User: The target is a response regulator from Paracoccus.

Target sequence: MFSPLQQQDVRLPHKTALVDAGHCPCILIVEDEPIIAIDLRIIFHEHGYDVLGPATSVDMALRLLNRARPDVAVLDANLRGQTIAPVAERLQSLQIPFFLSSAYEAAQLQTVKVLANVENVQKPIEESRLLAAARRALGST

Starting minibinder: SGVRFRLRGRIVDVSVTLDDDGLFHIELLFRDAKGPPDAPPDFRVDVVFNLQEVLDNFGIEDQDFIRKLKEGDFDEFLRLFTEQAQQL

Structure prediction before any mutation:
């Protein structure tokens, strides 16, 4: 027997509302430069995020995604010796929003399909732009 | 064995170890600057690199420096790491 109140009990909050209500989002950080990875870790920790990683390679990032589901990811498109596309494709398949932190210009990113319309916070990193990008990514899904 | 410095209102202890597979483990332990000196850290960061990744990420080309790294002598590396981290 179907209950008429079932639909009133299910509320899907806006992602922005979850962040505003003090929810502790989890961010995956993929960055192979250790000083930058540390800075990102500190920035997000100090602004209420749980941090997954930092992952310094594609393989490490994929292993972390097998074990845990972050709410958002920040990816360095300039991983040395590696393309970030496999991580971006995995995040896309998992419906996890992400943005980039890279030295690339928009035209360079458009040559990789999975990255072409993804927001990029261009290096050098500025804290306020980084945090705003994370909030926008969380709000877009 | 390690180096201690201040970063973003915290006390940071950084250390490096070389494991049996030749991988470098850089560990950072962050503590509240006003807490007891023996308190557990608030959080930690661990990053793992092979030798080439260390050389590339820190711009190390000097052969004597490279020899020290291979021998597990991290004094010069820790100085370089700390200098770069304190520019954040």
């Amino acid at each position: 027997m179907f209950s008429p109140l079932q639909q009133q009990d299910v509320r899907l909050p806006h992602k922005t509302a979850l962040v505003d209500a003090g929810h502790c989002p989890c961010i995956l950080i993929v960055e192979d430069e250790p000083i930058i990875a540390i800075d990102l870790r500190i920035i997000f920790h100090e602004h209420g995020y749980d941090v997954l990683g930092p992952a310094t390679s594609v393989d490490m990032a994929l292993r972390l995604l097998n074990r845990a589901r972050p709410d958002v990811a920040v990816l360095d498109a300039n991983l040395r010796g590696q393309t970030i596309a496999p991580v971006a494709e995995r995040l896309q398949s998992l419906q996890i929003p992400f943005f980039l932190s890279s030295a690339y210009e928009a035209a360079q990113l458009q040559t990789v399909k999975v990255l072409a319309n993804v927001e990029n916070v261009q290096k050098p990193i500025e804290e306020s732009r980084l945090l705003a990008a994370a909030r926008r990514a969380l709000g877009s899904t | 064995s390690g180096v201690r410095f201040r970063l973003r209102g915290r006390i940071v202890d950084v250390s490096v170890t070389l494991d049996d597979d030749g991988l470098f483990h850089i560990e950072l332990l962050f503590r509240d600057a006003k807490g007891p000196p023996d308190a557990p850290p608030d959080f930690r960061v661990d990053v793992v690199f092979n030798l080439q990744e260390v050389l590339d990420n820190f711009g190390i080309e000097d052969q004597d420096f490279i020899r020290k790294l291979k021998e597990g002598d991290f004094d010069e590396f820790l100085r370089l790491f700390t200098e770069q981290a304190q520019q954040l």

Reply: All structures and binding effects here are predictions from modelled interfaces, not measurements.

User: Binder N57, in helix 1, hydrogen-bonds to the target's D32 backbone and touches P34. Does binding rise after N57H?

Reply: No, predicted binding stays flat. Histidine keeps both contacts and adds packing against target D32 and R80, to no evident benefit. The start remains the running best.

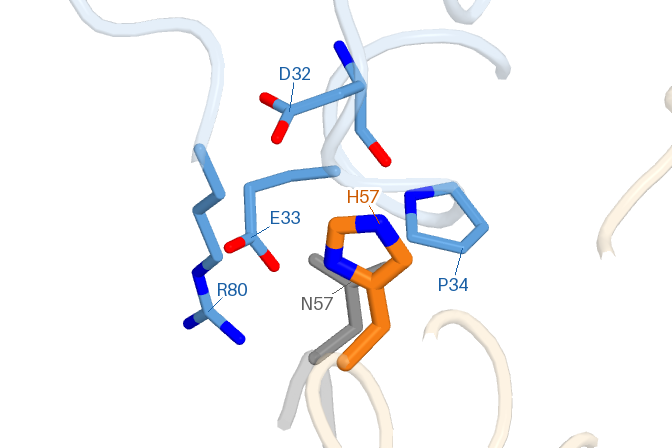
N57H by target D32, P34 and R80, with the old side chain gray, the new orange and target residues blue. The close-ups each come from a single predicted structure, whose polar contacts are dashed; the description keeps to bonds found in a majority of the models.

User: Binder V47, on strand 4, only grazes target T56. Is binding diminished in the V47F mutant?

Reply: No, it is predicted to be greatly enhanced. The ring reaches target P34, A37, I38 and T56, probably covering a largely hydrophobic patch that valine cannot span. This mutant becomes the running best.

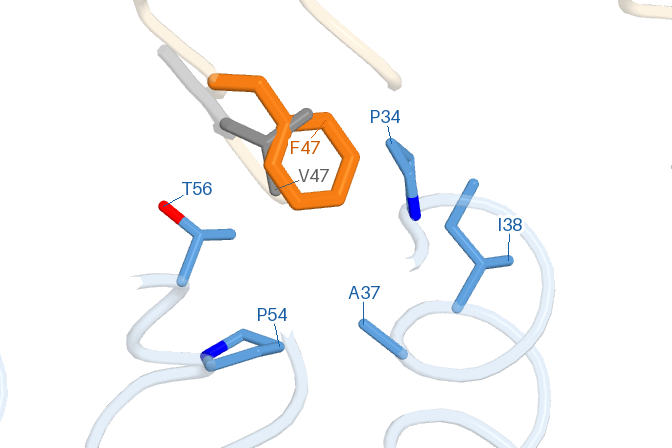
V47F by target P34, A37, I38 and T56.

User: Binder R44 hardly reaches target R41. How does R44Q affect the bound state?

Reply: The modelled bound state is essentially unaltered. Glutamine is just as peripheral, and R44 stays.

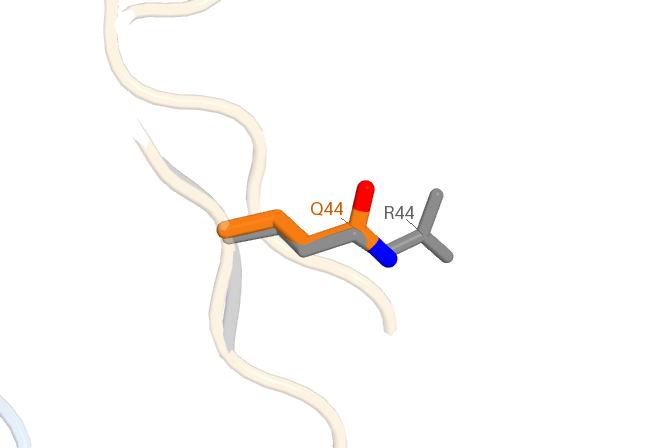
R44Q, with no target residue near enough to draw.

User: Binder F43, on strand 4, lies against target R41, I42 and H45. Does F43W give stronger binding than the running best?

Reply: No, predicted binding weakens sharply. Tryptophan keeps only R41, which binder V45 no longer touches. The larger ring probably fits poorly.

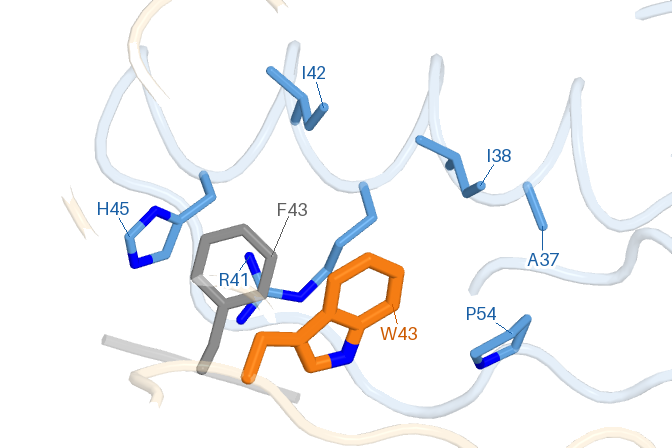
F43W by target R41, I42 and H45.

User: Binder F49, further along that strand, rests on target P34 and T56. Could F49D boost affinity?

Reply: No, it is expected to reduce it. Aspartate makes no lasting contact, so the lost ring packing is the likely cost.

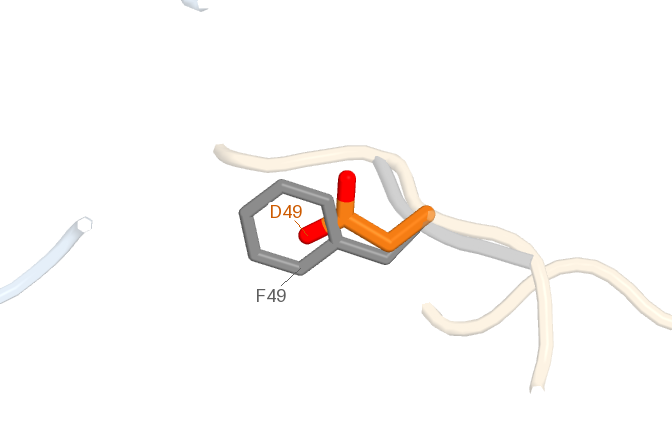
F49D, with the old binder laid onto the new pose and no target residue near enough to draw.

User: Binder F81, in helix 3, touches target I35 and I38. Does F81P weaken or strengthen binding?

Reply: It greatly weakens predicted binding, and no reliable pose emerges. Proline removes the aromatic ring and may also disrupt the helix.

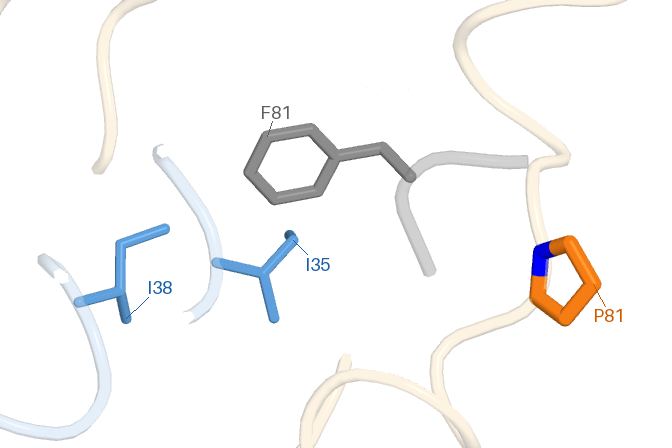
F81P laid onto the earlier pose, by target I35 and I38.

User: Does binding rise after F43S, which removes the ring lying against target R41, I42 and H45?

Reply: No, predicted binding falls steeply. Serine hydrogen-bonds to R41, but the binder shifts and its F47 loses target I38. A small polar group apparently cannot replace the ring's broad surface.

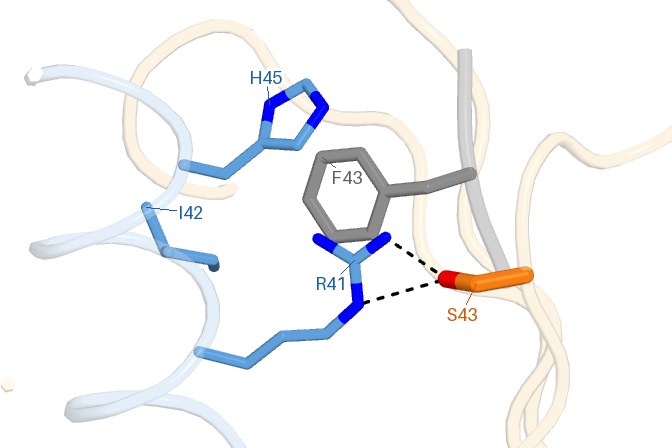
F43S by target R41, I42 and H45.

User: Is binding diminished when F49S takes the ring off target P34 and T56?

Reply: Yes, computed binding is diminished. Like aspartate, serine finds no steady partner, suggesting that lost packing matters even without an added charge.

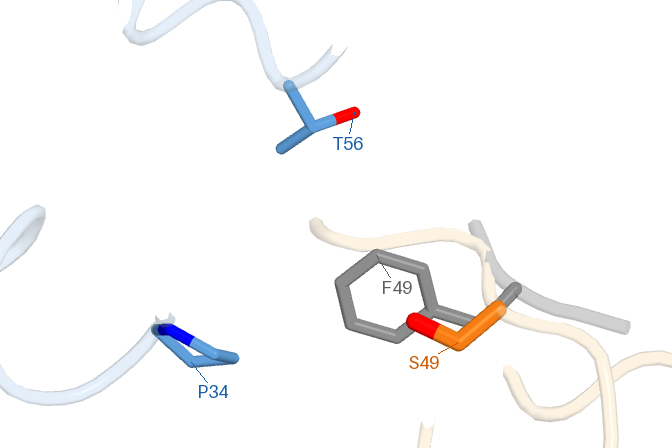
F49S by target P34 and T56.

User: How would you characterise the impact of F43Q, replacing the ring beside target R41, I42 and H45?

Reply: The modelled bound state is strongly destabilised. Glutamine touches and hydrogen-bonds to H45 but gives up R41 and I42. Again, a hydrogen bond seems a poor trade for that packing.

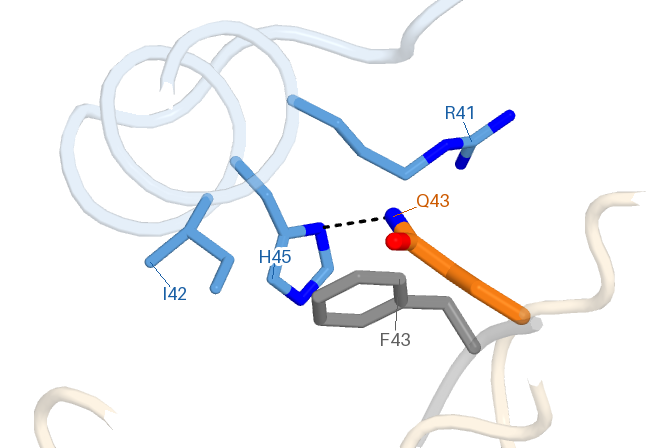
F43Q by target R41, I42 and H45.

User: Binder loop residue R8 forms salt bridges with target D39 and E127 and touches I42 and I43. Binder F43 meets target R41, I42 and H45, and binder D56 has a backbone hydrogen bond to target R80. Do R8K, F43W and D56N together strengthen binding?

Reply: No, predicted binding is much weaker. The pose shifts: lysine keeps just D39 and I42, tryptophan just R41, and asparagine has no stable contact. F43W alone is damaging and could account for this.

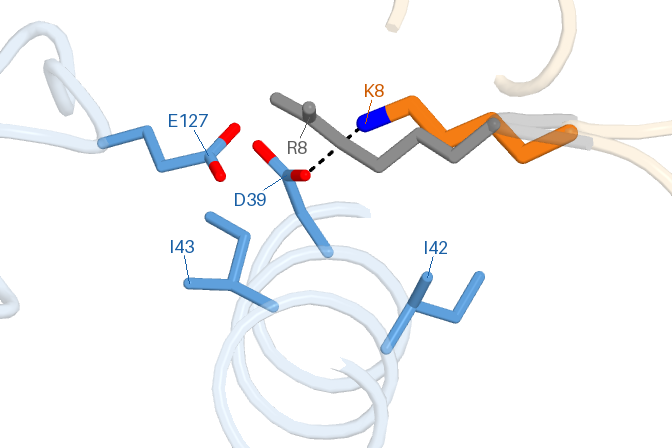
R8K by target D39, I42, I43 and E127.

User: Binder R8 pairs with target D39 and E127, while binder D42 and A85 skim target H45 and I35, respectively. Could R8I, D42T and A85Y boost affinity?

Reply: No, a large reduction is predicted. The pose is too uncertain to read contacts from. Losing arginine's charge or crowding in tyrosine might contribute, but neither is isolated.

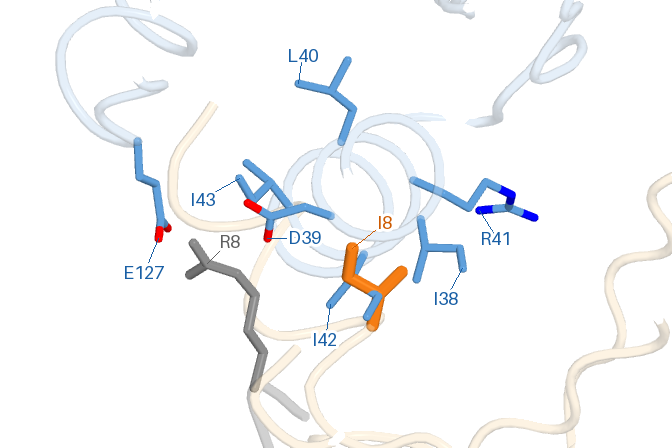
R8I laid onto the earlier pose, by target D39, I42 and E127.

User: Does F49Y, altering the ring on target P34 and T56, weaken or strengthen binding?

Reply: It strengthens predicted binding. Tyrosine loses T56 but keeps P34 and hydrogen-bonds to the target's D32 backbone. Adding a polar bond while retaining the ring probably helps. F49Y joins V47F in the running best.

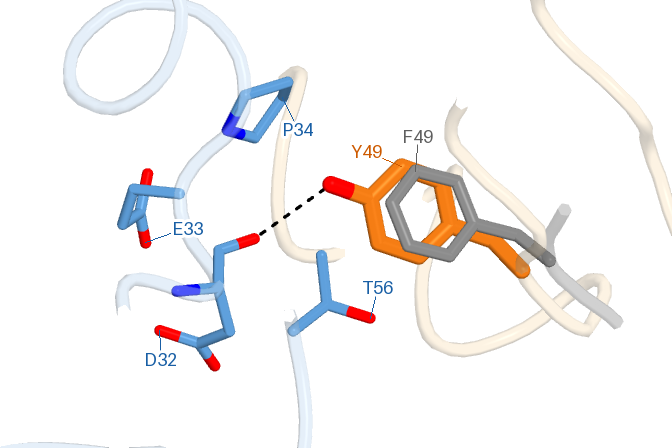
F49Y by target D32, P34 and T56.

User: Binder R10 brushes target H45 and E46, binder D56 touches target R80, and binder A85 skims target I35. Does binding rise after R10S, D56Q and A85L?

Reply: No, computed binding stays flat. Leucine settles against target I35 and I38, but serine lacks a partner, glutamine scarcely reaches R80, and binder L88 loses I38. Gains and losses may cancel, and none of these mutations is kept.

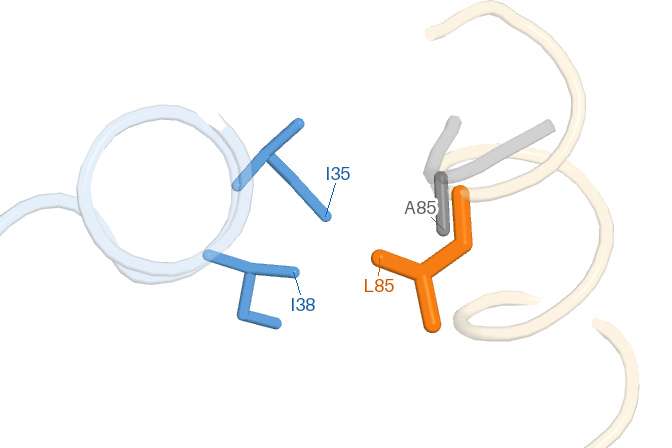
A85L by target I35 and I38.

User: Binder R8 now pairs with target D39 and touches I42. Is binding diminished in the R8W mutant?

Reply: Yes, predicted binding is greatly diminished. Tryptophan touches both residues but cannot form the salt bridge, suggesting that positive charge matters here.

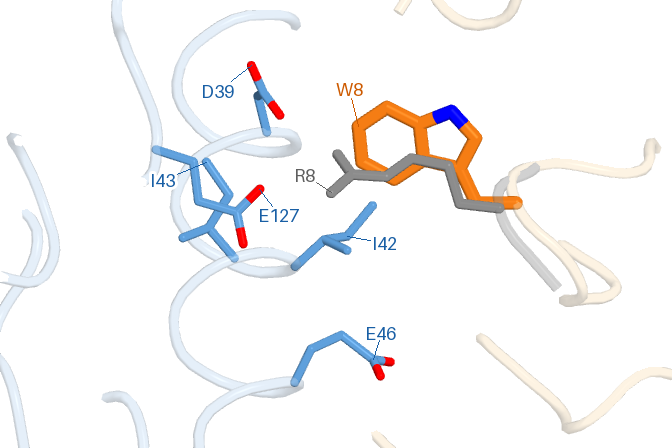
R8W by target D39, I42 and E127.

User: Binder F30 touches target I38 and I42, binder F43 meets target R41, I42 and H45, and binder L88 covers target I35, I38 and D39. How do F30W, F43R and L88M affect the bound state?

Reply: It is strongly destabilised in the prediction. On the target, tryptophan trades I42 for R41, and methionine trades I38 for I36. Arginine puts positive charge beside R41, so repulsion and lost ring packing are plausible causes, though the mutations' effects cannot be separated.

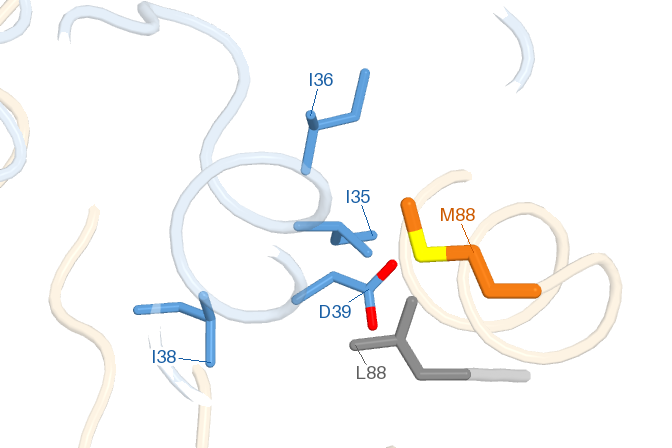
L88M by target I35, I36, I38 and D39.

User: On strand 2, binder R10 brushes target H45 and E46, and binder V14 has no steady contact. Binder Y49 engages target D32 and P34. Do R10Y, V14L and Y49F give stronger binding than the running best?

Reply: Yes, stronger binding is predicted, and all three carry forward. Binder Y10 packs against and hydrogen-bonds to target E46, leucine stays off the interface, and binder F49 trades target D32 for T56. The E46 contact may drive the gain, but no mutant isolates it. Nor does this show that Y49F helps, since tyrosine fares better in the single comparison.

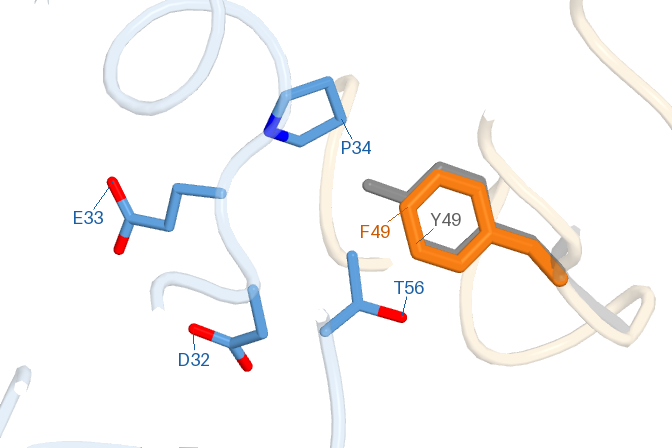
Y49F by target D32, P34 and T56.

User: Binder D42 only grazes target H45. Could D42S boost affinity?

Reply: No, it is expected to stay level. Serine's contact is equally marginal, so D42 remains.

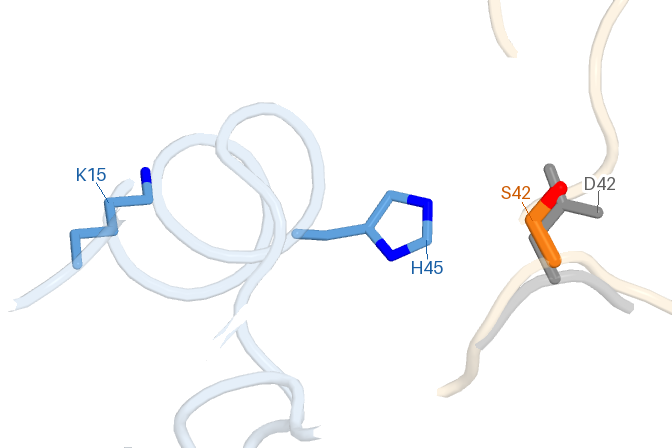
D42S by target K15 and H45.

User: Binder R8 pairs with target D39, binder D42 grazes target H45, and binder K70, in helix 2, lacks a steady contact. Do R8K, D42R and K70Q weaken or strengthen binding?

Reply: Neither; predicted binding is steady, and the running best stands. Lysine keeps the salt bridge and touches target I42, while the other two positions stay peripheral. Preserving the charge at position 8 probably suffices.

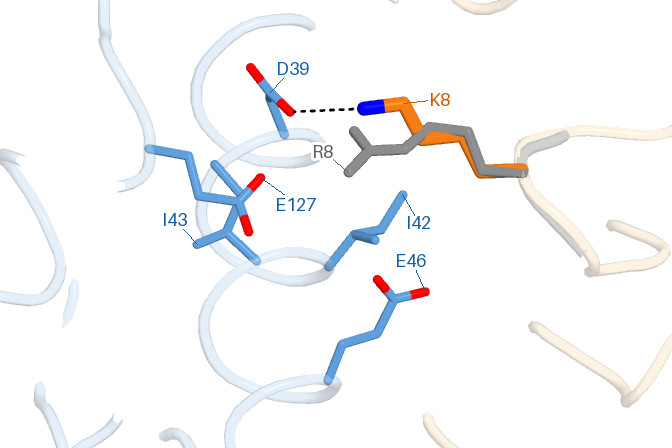
R8K by target D39, I42 and E127.

User: Binder V45 rests on target R41 and P54, binder loop residue N50 has no lasting contact, and binder R8 pairs with target D39. Does binding rise after R8K, V45I and N50S?

Reply: No, computed binding stays flat, so these are not kept. Lysine again engages target D39 and I42, and serine makes no steady contact. Isoleucine adds target I38, without an evident overall gain.

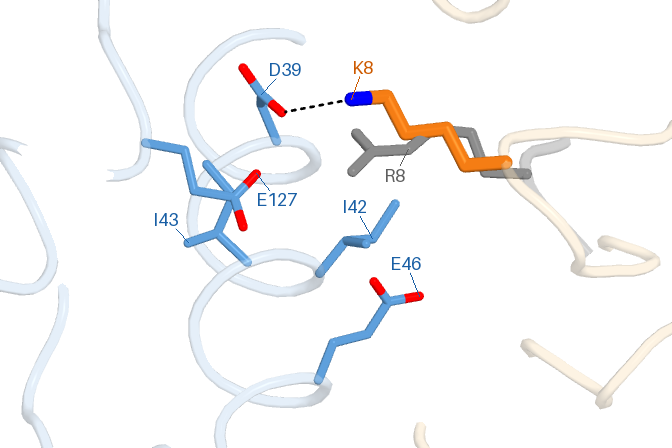
R8K by target D39, I42 and E127.

User: Which design is best overall?

Reply: The one carrying R10Y, V14L and V47F, with position 49 back at phenylalanine. It is predicted to bind far better than the start, with a confidently modelled interface.

Final sequence: SGVRFRLRGYIVDLSVTLDDDGLFHIELLFRDAKGPPDAPPDFRVDFVFNLQEVLDNFGIEDQDFIRKLKEGDFDEFLRLFTEQAQQL

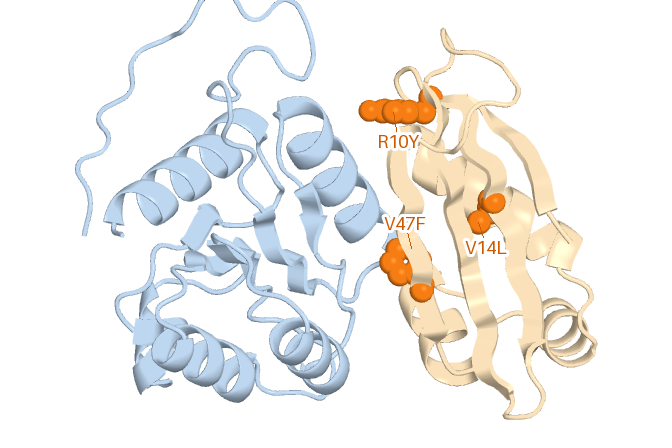
The final complex, with the target pale blue, the binder pale orange and side chains that differ from the start as orange spheres.

User: What does this target want from a binder?

Reply: The predictions favour hydrophobic cover over the target's helical P34, I35, I38 and I42. Binder strand 4 supplies three important rings: F43, F47, and phenylalanine or tyrosine at 49, with tyrosine ahead when compared alone. Binder L7, L28, F30, F58, F81 and L88 extend that cover.

At the edges, they favour arginine or lysine at binder position 8, facing target D39, and possibly tyrosine at 10, facing target E46. Binder positions 42, 44 and 57 tolerate the single mutations tried.

They argue against tryptophan or polar side chains at binder position 43, small polar ones at 49, losing the positive charge at 8, and proline at 81.